# Fitting a two-helix minibinder to an IS21-like transposase

How does a small protein hold on to a surface where positive charges, greasy side chains and exposed backbone lie side by side? Each calls for different chemistry, and any polar group that gets buried needs a replacement for the water it loses. That is the problem posed by this target, an Actinomycetota protein containing an IS21-like transposase C-terminal domain.

Target sequence: MTVAEHFALEAQMLQPLPVEAFDSARSMQCRVDSKSRVCVRQSFYSVPIRYAGRRMQVRLGAEAVEVLDGSRAVAVHPRAAHKHMQILVLDHYLEILARKPGALPNATALARARASGAFSEVHDRFWTTARERLGDREGTNALIEVLLAQRQLPAAAVIAGMTAAMSVHSVDPAVVAIEARKHLETDAVIIPIGEHLARFDRPAPSLDRYDSLLEAQ

The binder has 70 residues, arranged as two helices joined by a loop.

Starting sequence: SLEELLEEAIEIFIEYMDLKEKLIDKYVLKALEDEEEDEEYEKEFNEKMGYVNEQLDYYANLIKKYRAMQ

Structure prediction before any mutation:
């Protein structure tokens, strides 16, 4: 084989495959059900609770399912390997669980988070300790506040924050958030504490307030 | 006046947002505790929440239109 034949063969082998030819996503409309899920090819995928009862555009790709609000993906899931699966993300349910924390122990999304490792042994220890000190309702609310903090802070930092808080006999979510941010300072990124969502008291109407409500819908 | 129309549209939007919260509390919280699928329950939820979401979309667009006219 000549040098030219070797080069031509290698060049042919190095040509990239067309991405669009292998990533042909299908678009469809799905209604978000009363359990905050869309059904795609007989499997269920969770959506943030604020979208319950809405019709949403869904993109079904080879590896992922995307749920869209306009052009913005509001949920992205790995595509289910089989029919009749439930691909649930606990973070999608936090606002409603905060209003009824007694629903958390039996929530399907929690069971899935435990199985995947997203809800760690440290989360369980914190939750147990919080319930022992504050009672079932307030202890569960403390855990939900910690889970909400993971929207602004990496899970590893929040886990470290829970460990640090418990080492000083605290189950206060504010202490957890402070300790999580201290953990991140050694890694050079400071993430500001975000505002709490979903629990705003309604002030007198204003145009600025309504812009916020329109965006949250 | 345009200001009065805008204020009225905003008030109605809030009323439907409050109704949406009540429907979520009534249907979604209960559905999350129940592993069984219930077609009649889901149909009732879809009818009521669908109506509310349609009204919210209408008034959201109306508010945007009025504000663009200012």
């Amino acid at each position: 084989m000549t040098v030219a034949e070797h080069f031509a063969l290698e060049a042919q082998m190095l040509q990239p495959l067309p991405v669009e030819a292998f990533d042909s996503a299908r678009s469809m409309q799905c209604r978000v059900d009363s359990k905050s899920r869309v059904c795609v090819r007989q499997s269920f995928y969770s959506v943030p609770i604020r979208y319950a009862g809405r019709r949403m555009q869904v993109r079904l790709g080879a590896e992922a399912v995307e749920v869209l609000d306009g052009s913005r993906a509001v949920a992205v899931h790995p595509r289910a390997a089989h029919k009749h699966m439930q691909i649930l993300v606990l973070d999608h349910y936090l606002e409603i669980l905060a209003r009824k924390p007694g629903a958390l122990p039996n929530a399907t999304a929690l069971a899935r988070a435990r199985a995947s490792g997203a809800f760690s042994e440290v989360h369980d220890r914190f939750w147990t300790t919080a319930r022992e000190r504050l009672g079932d309702r307030e202890g569960t609310n403390a855990l939900i506040e910690v889970l909400l903090a993971q929207r602004q802070l990496p899970a590893a930092a929040v886990i470290a924050g829970m460990t640090a808080a418990m080492s000083v006999h605290s189950v206060d979510p504010a202490v957890v958030a402070i300790e999580a941010r201290k953990h991140l300072e050694t890694d050079a990124v400071i993430i500001p504490i975000g505002e709490h969502l979903a629990r705003f008291d309604r002030p007198a109407p204003s145009l600025d307030r309504y812009d916020s409500l329109l965006e949250a819908q | 006046s345009l200001e009065e129309l805008l204020e009225e549209a905003i008030e109605i939007f809030i009323e439907y947002m409050d109704l949406k919260e009540k429907l979520i509390d009534k249907y979604v919280l209960k559905a999350l505790e129940d592993e069984e699928e219930d077609e009649e329950y889901e149909k009732e939820f879809n009818e009521k929440m669908g109506y509310v979401n349609e009204q919210l979309d209408y008034y959201a667009n109306l508010i945007k239109k009025y504000r663009a006219m200012q």

Nothing here is measured: the structures are computed, and each change in binding reflects how a prediction model rates that variant's interface. Every step makes one substitution in the working design, meaning the best variant so far.

## Step 1: D57Y

Problem: Binder Asp57, on the second helix, forms a salt bridge with target Arg54 and a hydrogen bond with target Gln217. What happens when tyrosine takes its place?

Solution: Predicted affinity is about the same, so Asp57 stays. The tyrosine finds no lasting partner, and binder Phe13 loses touch with target Leu214. The aspartate's polar contacts seem to add little in this setting.

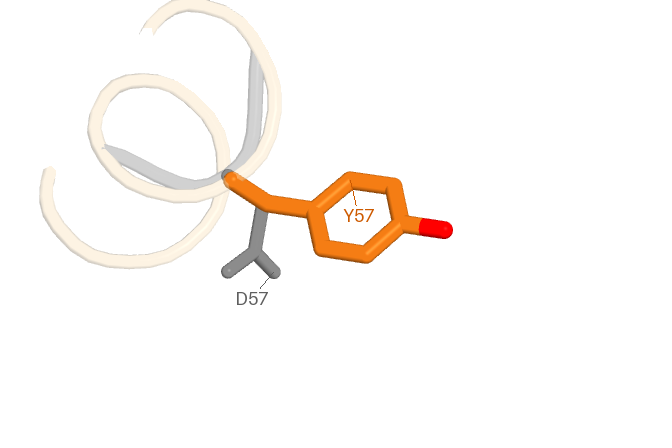
D57Y, with the old binder overlaid on the new pose, the old side chain gray and the new one orange; target residues, blue in these close-ups, are too distant to appear here. In every panel, a dashed line is a polar contact in that particular model; the text counts only contacts that most of the models share.

## Step 2: F45H

Problem: Binder Phe45, on the second helix, rests against target Asp33, Ser34, Ala52 and Gly53. Can histidine's ring do the same job?

Solution: The variant is far less likely to bind, by the model, and is set aside. No reliable arrangement of the complex emerges. Small target residues leave their backbone accessible, and a broad, nonpolar ring probably covers it better than a smaller, polar one.

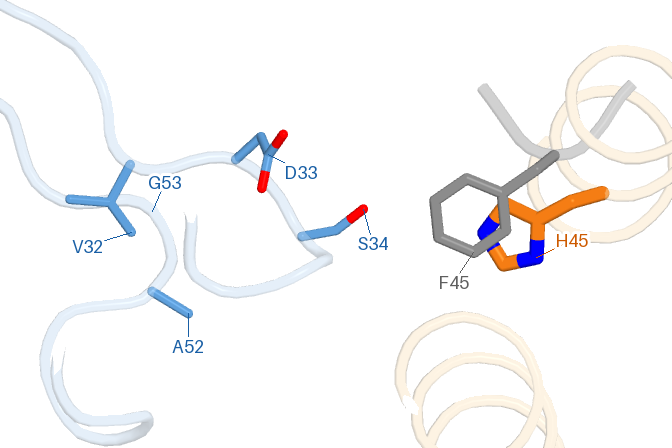
F45H beside target Val32, Asp33, Ser34, Ala52 and Gly53.

## Step 3: E37R

Problem: In the binder's loop, Glu37 forms a salt bridge with the target's Arg37. What does reversing the binder's charge here do?

Solution: Predicted affinity decreases sharply, and the glutamate remains. The model cannot place this binder with confidence. A likely cause is that attraction has become repulsion, with target Arg37 and Lys35 both nearby.

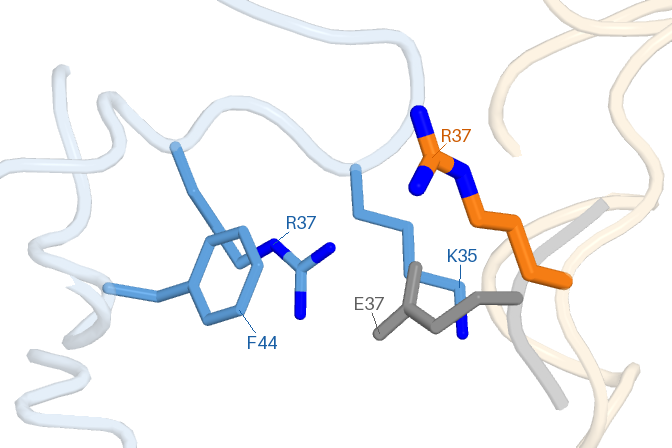
E37R with target Lys35, Arg37 and Phe44.

## Step 4: F45L

Problem: Leucine is hydrophobic but has no ring. Can it replace binder Phe45 against target Asp33, Ser34, Ala52 and Gly53?

Solution: By the model, binding becomes much less likely, so Phe45 is retained. The binder's position is again uncertain. Taken with the histidine result, this suggests that the patch needs size, flatness and hydrophobicity together.

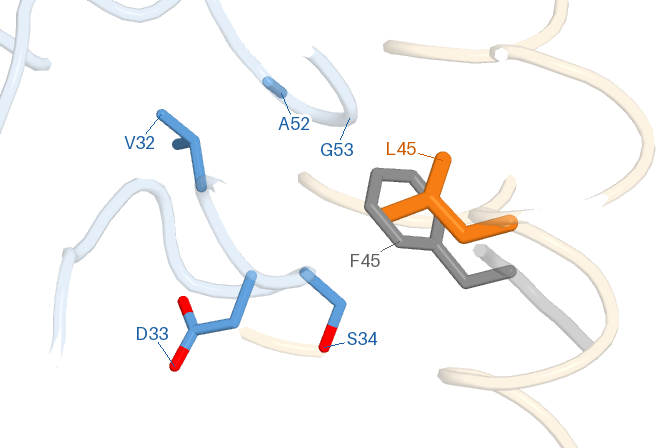
F45L beside target Val32, Asp33, Ser34, Ala52 and Gly53.

## Step 5: N53D

Problem: Binder Asn53, on the second helix, hydrogen-bonds to the backbone of target Gly53 and leans on target Arg54. How does the similarly shaped but negative aspartate fare?

Solution: Predicted affinity hardly moves, and the working design is unchanged. Asp53 only grazes those two residues. The binder shifts, bringing its Leu56 against target Tyr210, while its Asp57 gains a salt bridge to target Arg209 and loses the bond to target Gln217. These gains and losses may cancel.

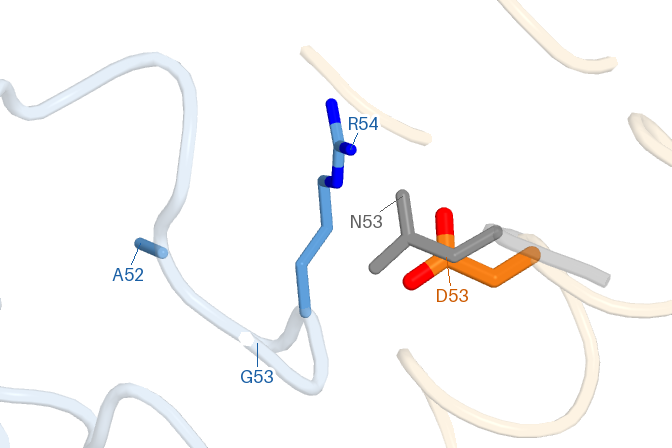
N53D near target Ala52, Gly53 and Arg54.

## Step 6: D18L

Problem: Binder Asp18, on the first helix, has no consistent contact with the target. Does a greasy leucine make a difference?

Solution: The model finds binding about as likely as before, and the substitution is not kept. Leu18 also stays unengaged, which probably explains the result. Elsewhere, contacts with target Leu214 and Gln217 lapse, as does a close approach between the like charges of binder Lys20 and target Arg54.

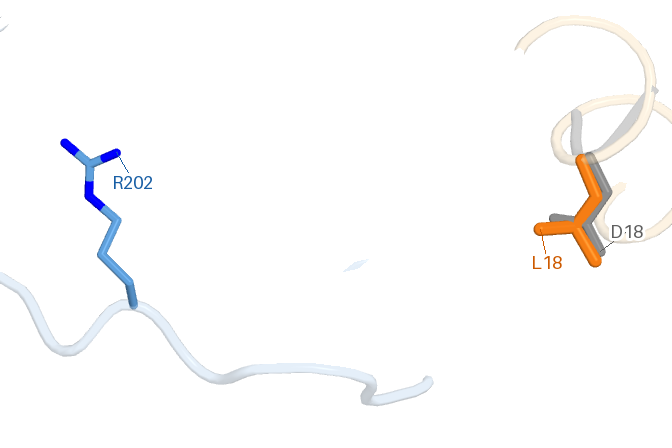
D18L with target Arg202.

## Step 7: D34S

Problem: Binder Asp34, in the loop, hydrogen-bonds through its backbone to target Lys35. What follows from swapping it for a neutral serine?

Solution: Predicted affinity holds steady, and Asp34 stays. Serine makes the same backbone bond, so the contact apparently does not need a charged side chain.

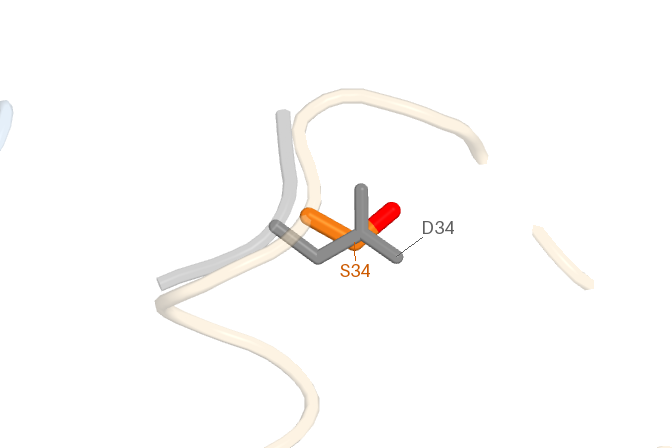
D34S, with no target residue near enough to be drawn.

## Step 8: I24D

Problem: Binder Ile24, on the first helix, lies against target Ile96. How does the interface respond to aspartate here?

Solution: There is a large decrease in predicted affinity, so the isoleucine is kept. The model settles on no dependable binding position. Aspartate probably removes a hydrophobic contact while putting a charge where it is costly to strip away water.

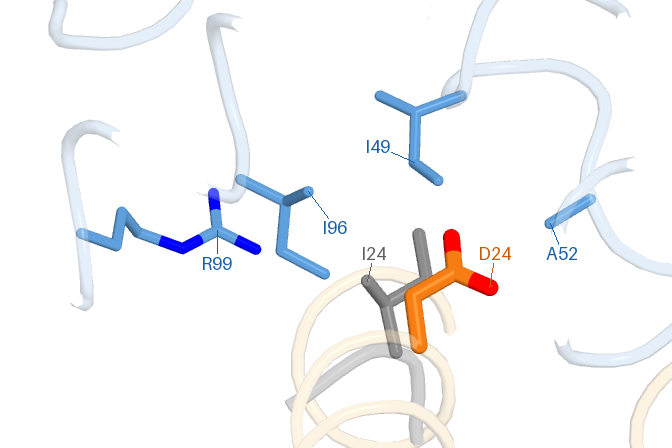
I24D, overlaid on the earlier design's pose, with target Ile49, Ala52, Ile96 and Arg99.

## Step 9: E37D

Problem: Binder Glu37 reaches from the loop to pair with target Arg37. What if the acid is one carbon shorter?

Solution: This variant is about equally likely to bind, by the model, and is not carried forward. Binder Asp37 forms salt bridges with target Arg37 and Lys35, and the backbone of binder Glu35 also bonds to that lysine. Alongside E37R, this suggests that charge matters more here than length.

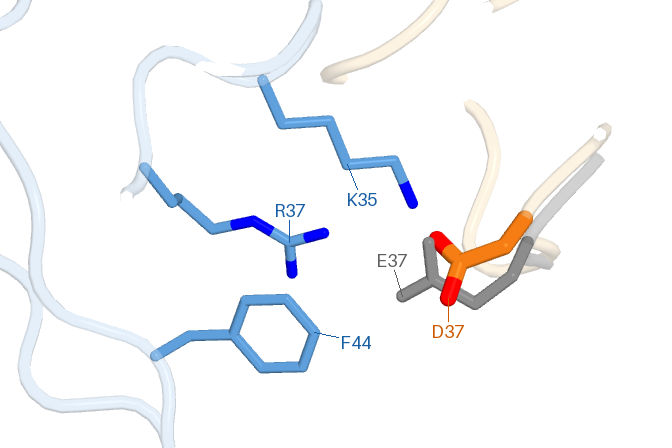
E37D with target Lys35, Arg37 and Phe44.

## Step 10: Q70M

Problem: Gln70, at the binder's C-terminus, makes no persistent target contact. Does the less polar methionine change anything?

Solution: Predicted affinity is essentially unchanged, and Gln70 remains. The methionine appears too remote to contribute. The hydrogen bond from binder Asp57 to target Gln217 disappears again, at no evident cost.

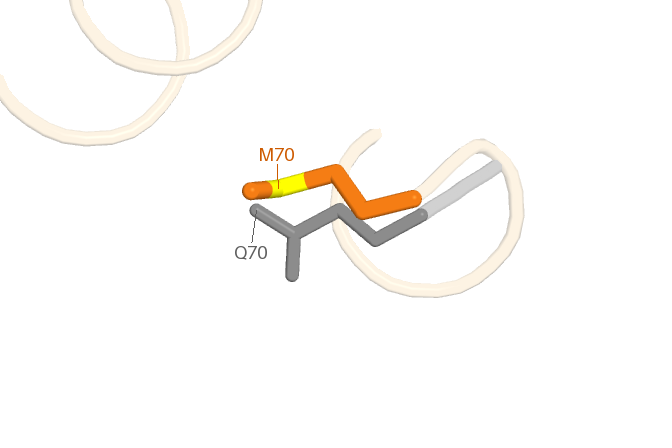
Q70M, with the old binder overlaid on the new pose and no target residue close enough to show.

## Step 11: N53Y

Problem: Binder Asn53 touches target Arg54 and bonds to the backbone of target Gly53. What happens with a much larger tyrosine?

Solution: Predicted affinity increases greatly, and N53Y enters the working design. Tyr53 hydrogen-bonds to the backbone of target Arg50 and Ala52 while nestling against target Gly53, Arg54 and Tyr210. It plausibly ties together distant stretches of the target chain in a way that the shorter asparagine and aspartate cannot.

The binder also shifts. Its Ile24 meets target Ala52, its Glu35 backbone bonds to target Lys35, and its Lys20 is no longer close to the positive target Arg54. Binder Asp57 lets go of target Gln217.

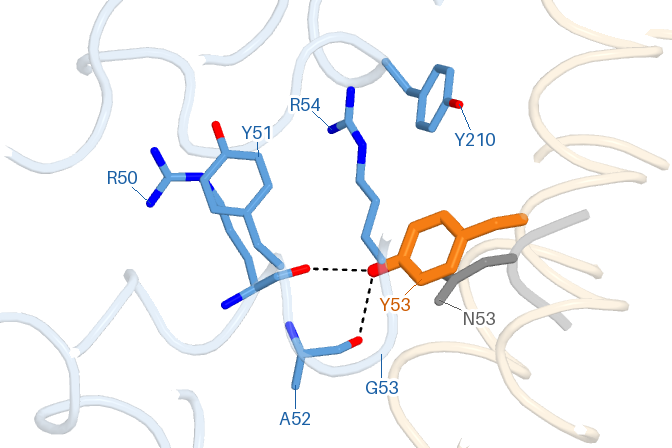
N53Y among target Arg50, Tyr51, Ala52, Gly53, Arg54 and Tyr210.

## Step 12: L32Q

Problem: Near the end of the first helix, binder Leu32 now sits against target Lys35 and Tyr93. Can polar glutamine fill that space?

Solution: The variant is less likely to bind, by the model, so Leu32 stays. Gln32 merely brushes target Tyr93, and neighboring binder Glu33 loses its salt bridge with target Lys100. Leucine's nonpolar packing may help seat this end of the helix.

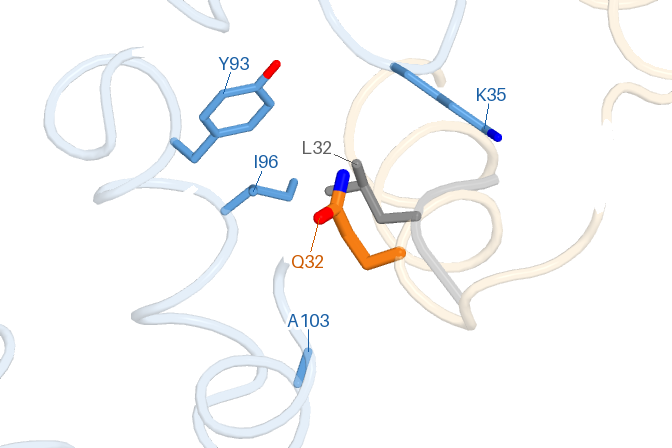
L32Q with target Lys35, Tyr93, Ile96 and Ala103.

## Step 13: K64E

Problem: Binder Lys64, late in the second helix, contacts target Leu213. What is the effect of switching it to a negative glutamate?

Solution: Predicted affinity increases, and K64E joins N53Y in the working design. Glu64 keeps the Leu213 contact and forms a salt bridge with target Arg209, which also gains a hydrogen bond to binder Asn61. The likely benefit is a complementary charge on a side chain still long enough to pack.

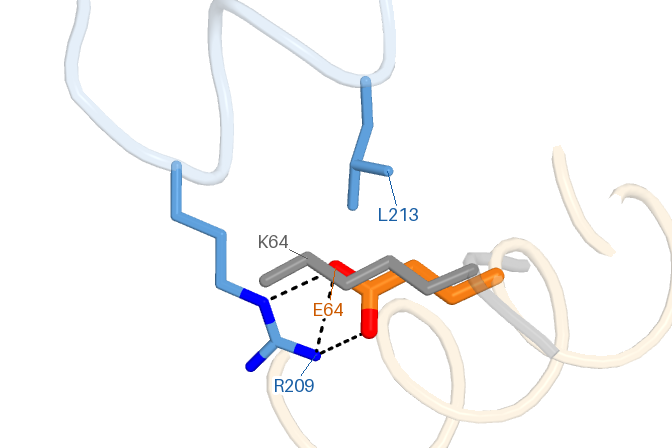
K64E beside target Arg209 and Leu213.

## Step 14: N46D

Problem: Binder Asn46, on the second helix, rests on target Arg31. What does a negative aspartate do here?

Solution: Predicted affinity stays level, and the working design keeps Asn46. Asp46 preserves the packing, and both it and binder Glu42 form salt bridges with Arg31. The contacts alone do not explain why no gain follows.

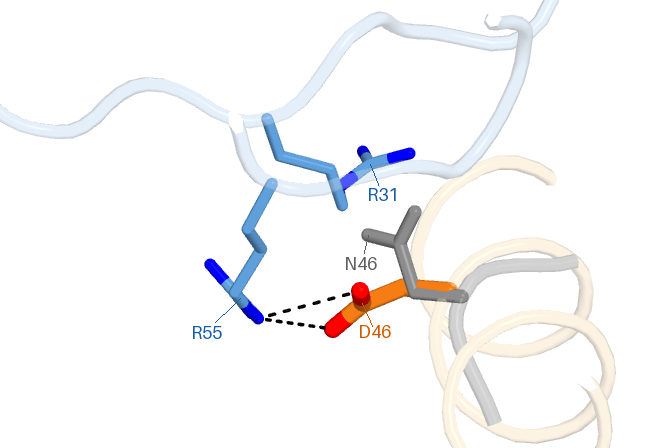
N46D with target Arg31 and Arg55.

## Step 15: Y27R

Problem: Binder Tyr27, on the first helix, makes only glancing contact with target Ser34. How does arginine fare in its place?

Solution: Binding is far less likely, by the model, and Tyr27 is retained. No trustworthy complex is predicted, and so faint an original contact cannot account for that. Perhaps the ring supports the binder's own fold, or the new charge is repelled by target Lys35.

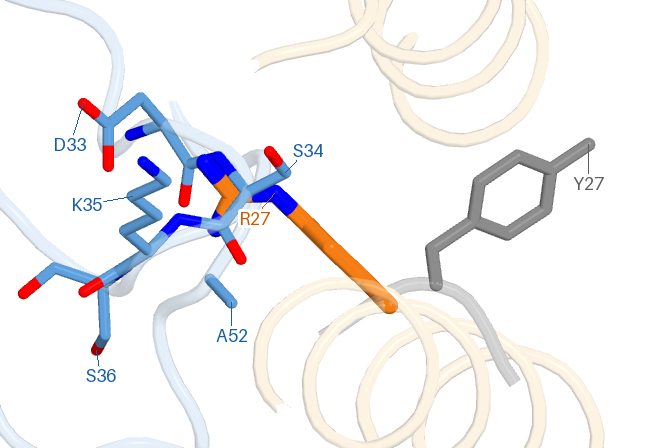
Y27R, overlaid on the earlier design's pose, with target Asp33, Ser34, Lys35, Ser36 and Ala52.

## The resulting design: N53Y and K64E

The best design in the series carries N53Y and K64E. By the model, it is far more likely to bind than the starting design, and its interface is predicted with confidence.

Final sequence: SLEELLEEAIEIFIEYMDLKEKLIDKYVLKALEDEEEDEEYEKEFNEKMGYVYEQLDYYANLIEKYRAMQ

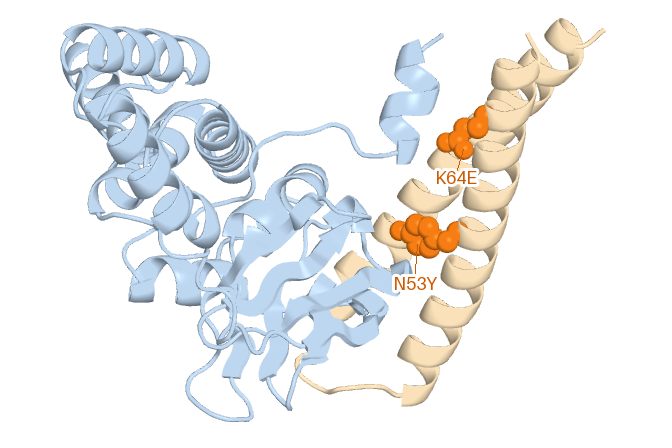
The whole final complex, with the target pale blue, the binder pale orange, and the side chains from N53Y and K64E as orange spheres.

## What this target wants from a binder

The predictions favor large aromatic side chains on the binder's second helix: Phe45 over target Asp33, Ser34, Ala52 and Gly53, and Tyr53 linking the target backbone at Arg50 and Ala52 with target Tyr210. On the first helix, they favor hydrophobic Ile24 and Leu32, along with Tyr27. Binder Val28 and Leu29 cover target Ile96, and binder Phe13 meets target Tyr210, Leu213 and Leu214, though these positions are untested.

Around this core, the model prefers acids at binder positions 37 and 64, facing target Arg37 and Arg209. An extra salt bridge is no guarantee of higher predicted affinity, as N46D shows, and hydrophobic residues at the unengaged binder positions 18 and 70 bring no gain. The predictions argue against histidine or leucine at binder position 45, aspartate at 24, glutamine at 32, and arginine at 27 or 37.